# Fitting an antibody to the Arf-GAP domain of AGAP1

The surface that this antibody covered was a patchwork of helices, strands and loops, with acidic and basic side chains scattered among hydrophobic ones. It belonged to the Arf-GAP domain of Xenopus laevis Arf-GAP with GTPase, ANK repeat and PH domain-containing protein 1, or AGAP1.

The target sequence: ALALQSIRNLPGNSHCVDCDAQSPDWASLNLGALMCIECSGIHRNLGTHLSRVRSLDLDDWPPELIKVMSAIGNELANSVWEGSSQGHVKPCSESPREEKERWIRAKYEQRLFLSPLPCRD

The starting antibody Fv: VH: EVQLVESGAEVKKPGSSVKVSCKASGDISSSLVISWVRQAPGQGLEWMGGIKVSSGTTNYAQKFQGRVTITADESTSTAYMELSSLRSEDTAVYYCARLVSGDYDSDNNDAYLDVWGQGTTVTVSS VL: QSALTQPASVSGSLGQSVTISCTGSSSDVLRFGYVSWYQQHPGKAPNLMIYDNNRASGVSNRFSGSKSGNTASLTISGLQAEDEADYYCSSLASKFRVVFGGGTKLTVL

Predicted structure:
Amino acid sequence: ALALQSIRNLPGNSHCVDCDAQSPDWASLNLGALMCIECSGIHRNLGTHLSRVRSLDLDDWPPELIKVMSAIGNELANSVWEGSSQGHVKPCSESPREEKERWIRAKYEQRLFLSPLPCRD
Amino acid sequence: EVQLVESGAEVKKPGSSVKVSCKASGDISSSLVISWVRQAPGQGLEWMGGIKVSSGTTNYAQKFQGRVTITADESTSTAYMELSSLRSEDTAVYYCARLVSGDYDSDNNDAYLDVWGQGTTVTVSS
Amino acid sequence: QSALTQPASVSGSLGQSVTISCTGSSSDVLRFGYVSWYQQHPGKAPNLMIYDNNRASGVSNRFSGSKSGNTASLTISGLQAEDEADYYCSSLASKFRVVFGGGTKLTVL
């Protein structure tokens, strides 16, 4: 319980990584990010190679998974995945599902919003 | 393996309250969530509300808001459902059931009620 | 008012197949993909049969679940007399708020 609360308290984790809905209760283990139930459903349709969804409330959390989620969080995840919106408008919690799906697929399937990778040395 | 055992049948008068217990035993997860579902004679299943036992966090169906109180005792892994201001149409079988998320070997796992109590018959008559 | 609609009854002959539908009351209801199916014999508690497209432990491979758009389906092949029961679909609407369909009585002829 205390360990899961620490995940919820990470920077950015008070709001869904994809639509800014408050108090997200679903995690993507691949992304280290928290999302609302509607965005989590869209993530499930992406496939586990892109996003493996797990419930903070309904599932047990072994220490290794807590460690993964504690290492990232929504703020850090979006510093990479939302480096540039490329002129697209990020959906809000009230946005139609189709807008959220277009955004989520552009973000993770098409990788349109990625920050450039830093140069070595 | 988990089992849910409910308290015994109740006969109540209109205007009174009933409190049904649901004790979980066996290999109980720290994330135990109990839902309460009722079924009037000849009718379908009707979700009343639920509780996460470890935190006491509840959620109620709008129809029962104000009349139902769901509580839990984490030390005994027991949930309780109290329905007040009883009427004859509250005559039903009251089930508790565990809400879980599935194994994540598949992209399509969701939440479901995997273990059910035996049901508690509550009869409201004058 | 239930957000999930099922036919009141369906019937099929021994050895044949039957499909029970579960449709959201709006086009968005089943978009979250969380559908489970329960079997209930008279006088008994419901039993979990299907969660999404997975069979619960001990459930015969004659039972299968699928979803297309806003409609989930339970298909029972090789119908047997003991399949005669009530069947409910269910979905997680939010946090741990559960919704049930109205139920379908399956009669085996």
């Amino acid at each position: 319980a205390l360990a899961l609360q620490s995940i919820r308290n990470l920077p950015g984790n008070s709001h869904c990584v994809d639509c800014d809905a408050q108090s997200p209760d679903w995690a993507s283990l691949n992304l280290g990010a928290l999302m609302c139930i509607e965005c989590s459903g869209i993530h499930r349709n992406l496939g586990t190679h892109l996003s493996r969804v797990r419930s903070l409330d309904l599932d047990d959390w072994p220490p290794e998974l807590i460690k993964v989620m504690s290492a990232i969080g929504n703020e850090l995840a979006n510093s990479v995945w939302e480096g540039s919106s490329q002129g697209h408008v990020k959906p809000c919690s009230e946005s139609p599902r189709e807008e959220k799906e277009r955004w989520i697929r552009a973000k993770y399937e098409q990788r349109l919003f990625l920050s450039p990778l830093p140069c070595r040395d | 393996e988990v089992q849910l055992v409910e308290s015994g049948a109740e006969v109540k008068k209109p205007g009174s309250s009933v409190k049904v217990s649901c004790k979980a035993s066996g290999d109980i997860s720290s994330s135990l969530v109990i839902s309460w579902v009722r079924q009037a004679p000849g009718q379908g299943l009707e979700w009343m509300g639920g509780i996460k036992v470890s935190s006491g966090t509840t959620n109620y169906a709008q129809k029962f808001q104000g009349r139902v109180t769901i509580t839990a005792d984490e030390s005994t892994s027991t949930a309780y459902m109290e329905l007040s201001s009883l009427r004859s149409e509250d005559t039903a079988v009251y089930y508790c059931a565990r809400l879980v998320s599935g194994d994540y070997d598949s992209d399509n796992n969701d939440a479901y009620l995997d273990v059910w109590g035996q049901g508690t018959t509550v009869t409201v008559s004058s | 008012q239930s957000a999930l609609t099922q036919p009141a009854s369906v019937s099929g002959s021994l050895g044949q197949s039957v499909t029970i539908s579960c449709t959201g009351s709006s086009s968005d209801v089943l978009r979250f993909g969380y559908v489970s199916w329960y079997q209930q014999h008279p006088g008994k508690a419901p039993n979990l049969m299907i969660y999404d497209n997975n069979r619960a432990s001990g459930v015969s491979n004659r039972f299968s679940g699928s979803k297309s758009g806003n409609t989930a389906s339970l298909t029972i092949s090789g119908l047997q007399a003991e399949d005669e029961a009530d069947y409910y679909c269910s979905s997680l609407a939010s946090k741990f708020r559960v919704v049930f369909g109205g139920g379908t009585k399956l009669t085996v002829l």

Every structure and every change in binding that we will discuss was computed, and none was measured. Binder residues carry H: for the heavy chain or L: for the light chain, while target residues have no prefix. Numbering is sequential along each chain.

## 1. Mutant at H:Lys52 and H:Asp107

We begin with H:lysine 52 to histidine in CDR-H2 and H:aspartate 107 to methionine in CDR-H3. The starting antibody could not be placed reliably on the target, so neither old residue had known partners.

The predicted effect was neutral, and the starting design stayed. The mutant's placement was also uncertain, leaving no contacts to interpret.

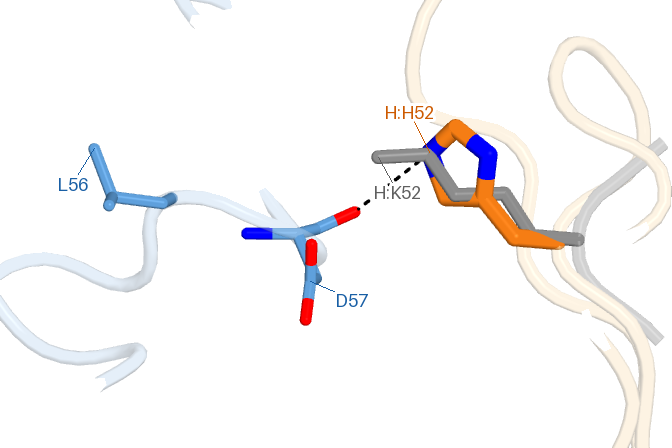
H:lysine 52 to histidine is shown with Leu56 and Asp57, with the old side chain gray, the new one orange and target residues blue. Each close-up shows one of several predicted models, with close polar atoms joined by dashes; the text goes by what most predictions agree on, which may be fewer bonds.

## 2. Mutant at H:Ile28, H:Val100 and L:Gly33

Next came H:isoleucine 28 to threonine in CDR-H1, H:valine 100 to threonine in CDR-H3 and L:glycine 33 to aspartate in CDR-L1. Again, the old contacts were unknown.

This trio was predicted to improve binding greatly, and it became the best design so far. L:Asp33 rested against Gly41 and formed a salt bridge with Arg97. H:Thr100 only grazed Leu58, and H:Thr28 had no consistent partner. Pairing an acid with that helical arginine was a plausible source of the gain, although no mutation was tested alone.

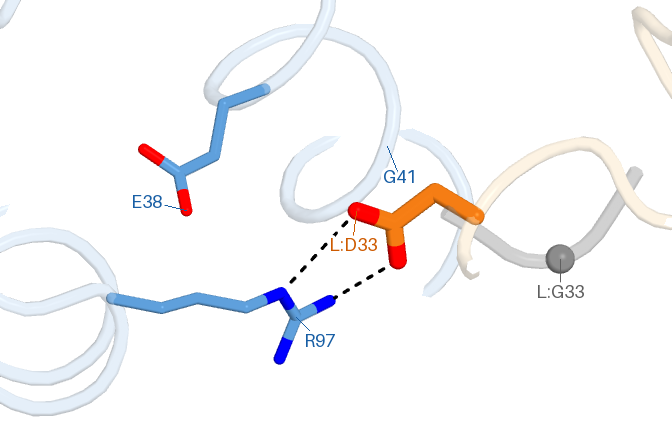
L:glycine 33 to aspartate is shown with Glu38, Gly41 and Arg97.

## 3. Mutant at L:Leu30 and L:Lys95

This mutant combined L:leucine 30 to serine in CDR-L1 with L:lysine 95 to asparagine in CDR-L3. The leucine had leaned on Glu38. The lysine had held Asp25 through packing, a salt bridge and a backbone hydrogen bond, while lying near the similarly charged Arg8.

Predicted binding hardly moved, and neither mutation was kept. L:Ser30 still met Glu38, but L:Asn95 only brushed Asp25, and CDR-H1 lost contacts with Asp59 and Asp60. Relief from repulsion by Arg8 may have offset those losses.

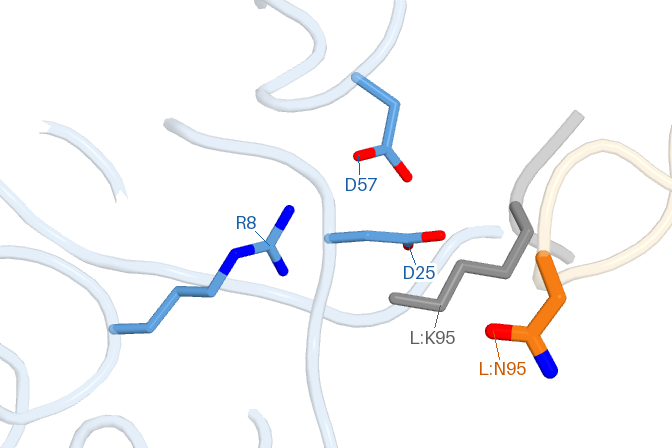
L:lysine 95 to asparagine is shown with Arg8, Asp25 and Asp57.

## 4. Mutant at H:Asp110 and L:Phe32

Now consider H:aspartate 110 to alanine in CDR-H3, together with L:phenylalanine 32 to leucine in CDR-L1. The aspartate had formed a salt bridge with Arg44, whereas the phenylalanine had made no lasting contact.

The predicted effect was positive, and both mutations were carried forward. H:Ala110 merely skimmed Trp26 and Arg44, and L:Leu32 found no regular partner. Elsewhere, L:Lys95 gained a hydrogen bond to the Ser23 backbone, and L:Lys67 approached the like charge of Arg97. These contacts did not readily explain the gain, but the salt bridge appeared dispensable.

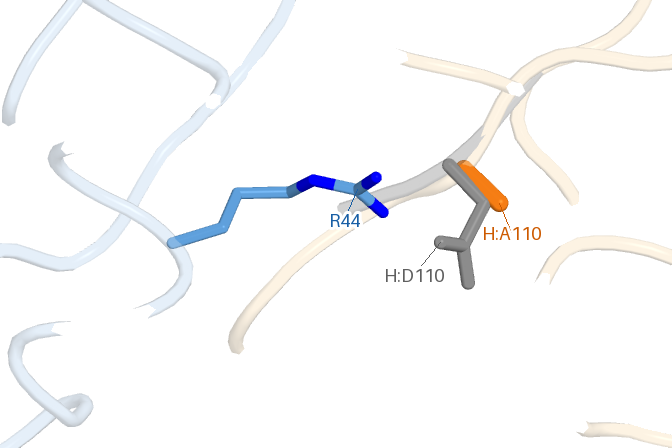
H:aspartate 110 to alanine is shown with Arg44.

## 5. Mutant at L:Leu30

Here the only mutation was L:leucine 30 to glycine. In the best design so far, this leucine no longer touched the target consistently.

The change was predicted to improve binding slightly and was retained. Glycine made no stable contact either. Its backbone freedom may have helped CDR-L1 settle, but the contacts offered no explanation.

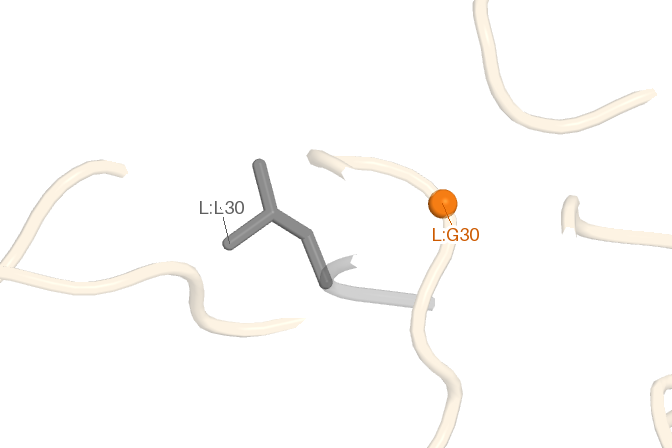
L:leucine 30 to glycine is shown with the old binder overlaid on the new pose and no target residue near enough to draw.

## 6. Mutant at H:Ser30, H:Lys52 and H:Leu99

Each heavy-chain CDR now changed, through H:serine 30 to arginine, H:lysine 52 to histidine and H:leucine 99 to serine. The serine had hydrogen-bonded to Asp60. The lysine had lain against Asp57 and bonded to the backbones of Leu56 and Asp57, while the leucine had nestled against Leu58.

The combination was predicted to impair binding and was dropped. In a shifted pose, H:Arg30 scarcely reached Asp60, and H:Ser99 had no dependable contact. H:His52 met Leu58 and hydrogen-bonded to its backbone and to Asp60. H:Ser31 let go of that target loop, although other residues gained contacts there. Losing hydrophobic cover for Leu58 at H:99 was one possible cause, but the three effects could not be separated.

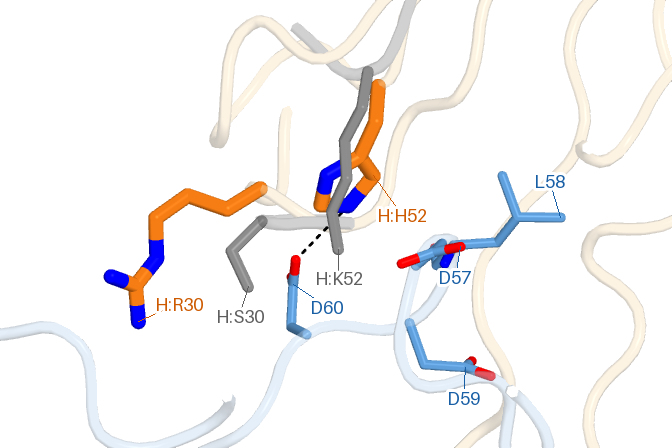
H:lysine 52 to histidine and H:serine 30 to arginine are shown with Asp57, Leu58, Asp59 and Asp60, the old binder overlaid on the new pose.

## 7. Mutant at H:Ser30, H:Leu99 and H:Ser101

This mutant carried H:serine 30 to lysine, H:leucine 99 to isoleucine and H:serine 101 to threonine. H:Ser30 had hydrogen-bonded to Asp60. Both CDR-H3 residues had touched Leu58, and H:Ser101 had also hydrogen-bonded to Asp59.

The predicted effect was negligible, so the best design so far stood. H:Lys30 only grazed Asp60, but H:Ile99 and H:Thr101 preserved the Leu58 packing, and the threonine kept the bond to Asp59. Among other adjustments, H:Asp107 gained a salt bridge with Arg54. The conservative CDR-H3 replacements probably supplied the same chemistry: a hydrocarbon for the leucine and a hydroxyl for the acid.

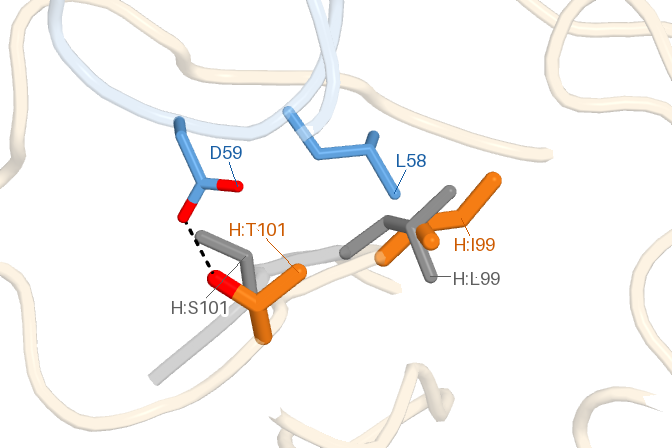
H:serine 101 to threonine and H:leucine 99 to isoleucine are shown with Leu58 and Asp59.

## 8. Mutant at L:Lys95

L:lysine 95 to asparagine then returned on its own. By this stage, the lysine made only glancing contact with Asp25 and Asp57.

Binding was predicted to stay much the same, and lysine remained. The asparagine lightly touched Asp25, suggesting that one marginal contact had replaced another.

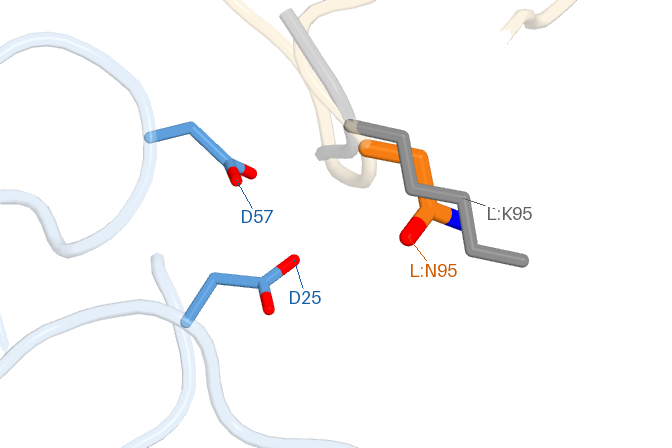
L:lysine 95 to asparagine is shown with Asp25 and Asp57.

## 9. Mutant at L:Leu92

Also in CDR-L3 came L:leucine 92 to methionine. The leucine had sat against Ile37, on a target helix.

Here the predicted effect was negative, and the mutation was discarded. Methionine hardly reached Ile37, and L:Arg31 came near the like charge of Lys100, although L:Lys95 gained a backbone hydrogen bond to Asp25. Leucine and methionine are both hydrophobic, so the branched shape probably fitted this spot better.

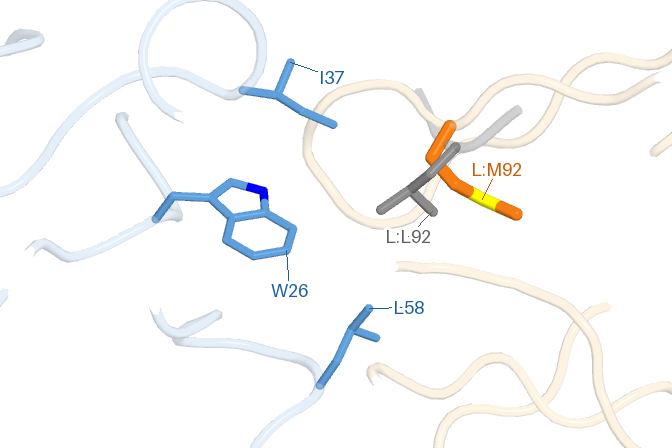
L:leucine 92 to methionine is shown with Trp26, Ile37 and Leu58.

## 10. Mutant at H:Ala110

With H:alanine 110 to glutamate, an acid returned to this CDR-H3 position. The alanine had only skimmed Trp26 and Arg44.

No appreciable change in binding was predicted, and alanine stayed. Glutamate restored the salt bridge with Arg44, and CDR-H3 gained hydrogen bonds, while H:Asn108 lost its packing against Arg44. Perhaps the charge pair only repaid the cost of stripping water from its partners.

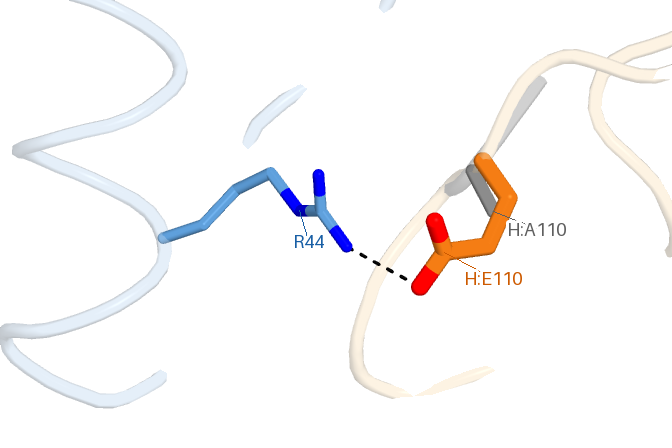
H:alanine 110 to glutamate is shown with Arg44.

## 11. Mutant at H:Asn108, H:Ala110 and L:Asp52

Three mutations surrounded Arg44: H:asparagine 108 to glutamine, H:alanine 110 to lysine and, in CDR-L2, L:aspartate 52 to tryptophan. The asparagine had lain against Arg44 and hydrogen-bonded to the Val53 backbone. The alanine had brushed Trp26 and Arg44, and the aspartate had formed a salt bridge with that arginine.

Their predicted effect was neutral, and none was adopted. H:Gln108 bonded to Arg44 through its own backbone, H:Lys110 grazed it, and L:Trp52 had no persistent partner. Some hydrogen bonds to Asp59 and Asp60 disappeared. New bonds from H:Ser101 and H:Ser106 to Arg44, plus a salt bridge from H:Asp105 to Arg52, may have compensated.

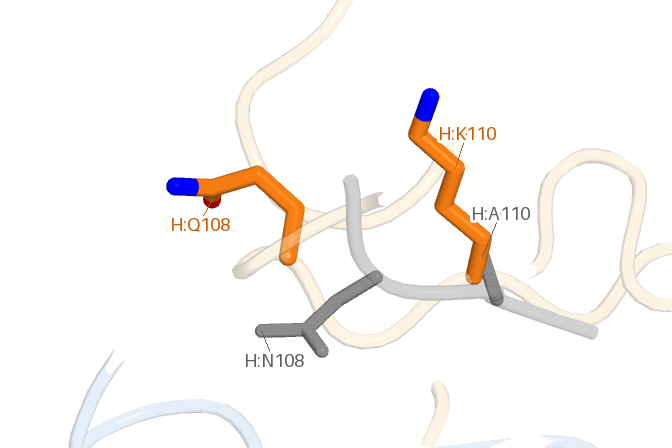
H:asparagine 108 to glutamine and H:alanine 110 to lysine are shown with the old binder overlaid on the new pose and no target residue near enough to draw.

## 12. Mutant at L:Ala93

L:alanine 93 to methionine lengthened a CDR-L3 side chain that had just reached Ile37.

Predicted binding was essentially unchanged, and the mutation was left behind. Methionine touched Ile37 just as faintly, so the extra bulk apparently found nothing useful to fill.

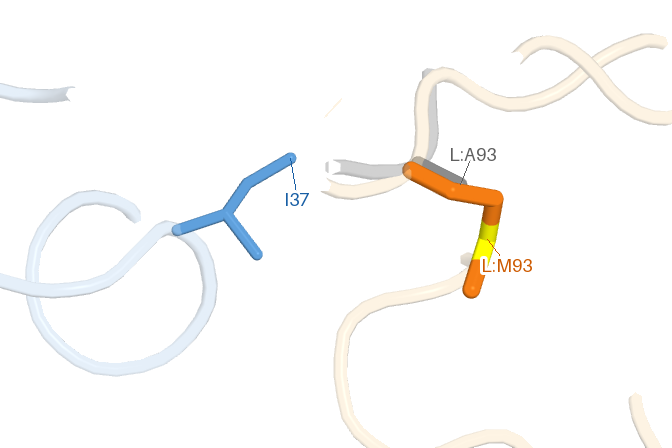
L:alanine 93 to methionine is shown with Ile37.

## 13. Mutant at H:Lys52

Back in CDR-H2, the mutation was H:lysine 52 to leucine. Recall that the lysine had rested on Asp57 and hydrogen-bonded to the Leu56 and Asp57 backbones.

The swap was predicted neither to improve nor to impair binding, and it was not kept. Leucine only brushed Asp57, while H:Ser31 gave up contacts with Leu58, Asp59 and Asp60 and bonded to the Asp57 backbone. The lysine's hydrogen bonds therefore seemed to bring little net benefit.

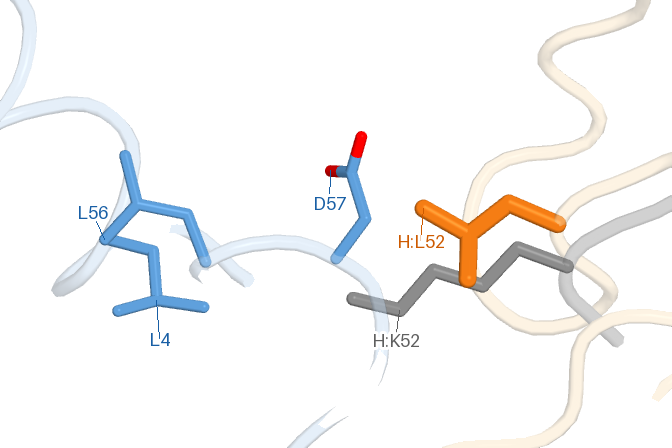
H:lysine 52 to leucine is shown with Leu4, Leu56 and Asp57.

## 14. Mutant at H:Asn108 and L:Asp33

This mutant paired H:asparagine 108 to serine with L:aspartate 33 to leucine. The asparagine had contacted Arg44 and Val53. The aspartate had touched Gly41, bonded through its backbone to Arg44 and formed the salt bridge with Arg97.

Together they were predicted to impair binding, and both were set aside. H:Ser108 made a backbone hydrogen bond to Arg44, while L:Leu33 lay against Ile37 and Glu38. The Arg97 salt bridge vanished, as did the one from L:Asp52 to Arg44. The new packing apparently could not replace those charge pairs, though the serine may have contributed.

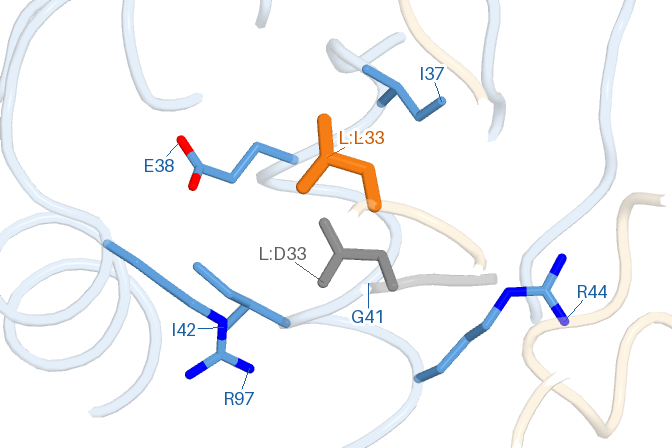
L:aspartate 33 to leucine is shown with Ile37, Glu38, Gly41, Ile42, Arg44 and Arg97.

## 15. Mutant at H:Asn108 and L:Asp33

The same positions took H:asparagine 108 to glutamate and L:aspartate 33 to glycine. As before, the asparagine had engaged Arg44 and Val53, and the aspartate Gly41, Arg44 and Arg97.

The predicted effect was negative, leaving the best design so far in place. Neither new residue held on to the target, and L:Asp52 again lost Arg44, although CDR-H3 gained contacts with Arg52. Both mutants that removed L:Asp33 fared worse, which suggested that this acid mattered, but both also changed H:Asn108.

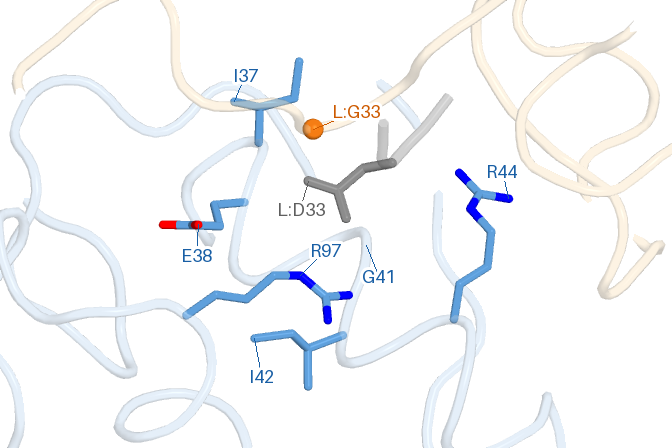
L:aspartate 33 to glycine is shown with Ile37, Glu38, Gly41, Ile42, Arg44 and Arg97.

## The design and its target

The best design overall was mutant 5: VH: EVQLVESGAEVKKPGSSVKVSCKASGDTSSSLVISWVRQAPGQGLEWMGGIKVSSGTTNYAQKFQGRVTITADESTSTAYMELSSLRSEDTAVYYCARLTSGDYDSDNNAAYLDVWGQGTTVTVSS VL: QSALTQPASVSGSLGQSVTISCTGSSSDVGRLDYVSWYQQHPGKAPNLMIYDNNRASGVSNRFSGSKSGNTASLTISGLQAEDEADYYCSSLASKFRVVFGGGTKLTVL

It carried H:Thr28, H:Thr100, H:Ala110, L:Gly30, L:Leu32 and L:Asp33. It was predicted to bind far better than the start, with a confidently modelled interface.

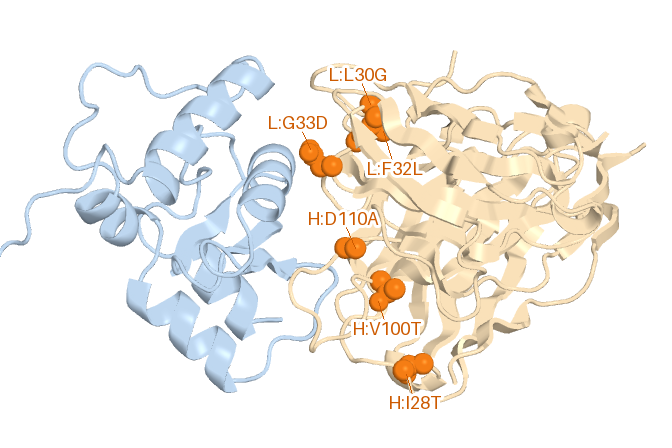
The whole final complex is shown with the target pale blue, the binder pale orange and side chains that differ from the start as orange spheres.

So what did this target want? On its helices, the predictions favored an acid at L:33, facing Arg97, and a branched hydrophobic leucine at L:92, against Ile37. The aromatic L:Tyr34 covered Trp26, Ile37 and Arg44 and hydrogen-bonded to Ser40, although it was never varied. Along the target loop, the favored design met Leu58 with hydrophobic side chains at H:33 and H:99, and met Asp59 and Asp60 with small hydrogen-bond donors at H:30, H:31, H:101 and H:109.

Charges at H:52, H:110 and L:95 added little to predicted binding. The predictions argued against methionine at L:92 and, less certainly because mutations came together, against removing the acid at L:33 or putting a small polar residue at H:99.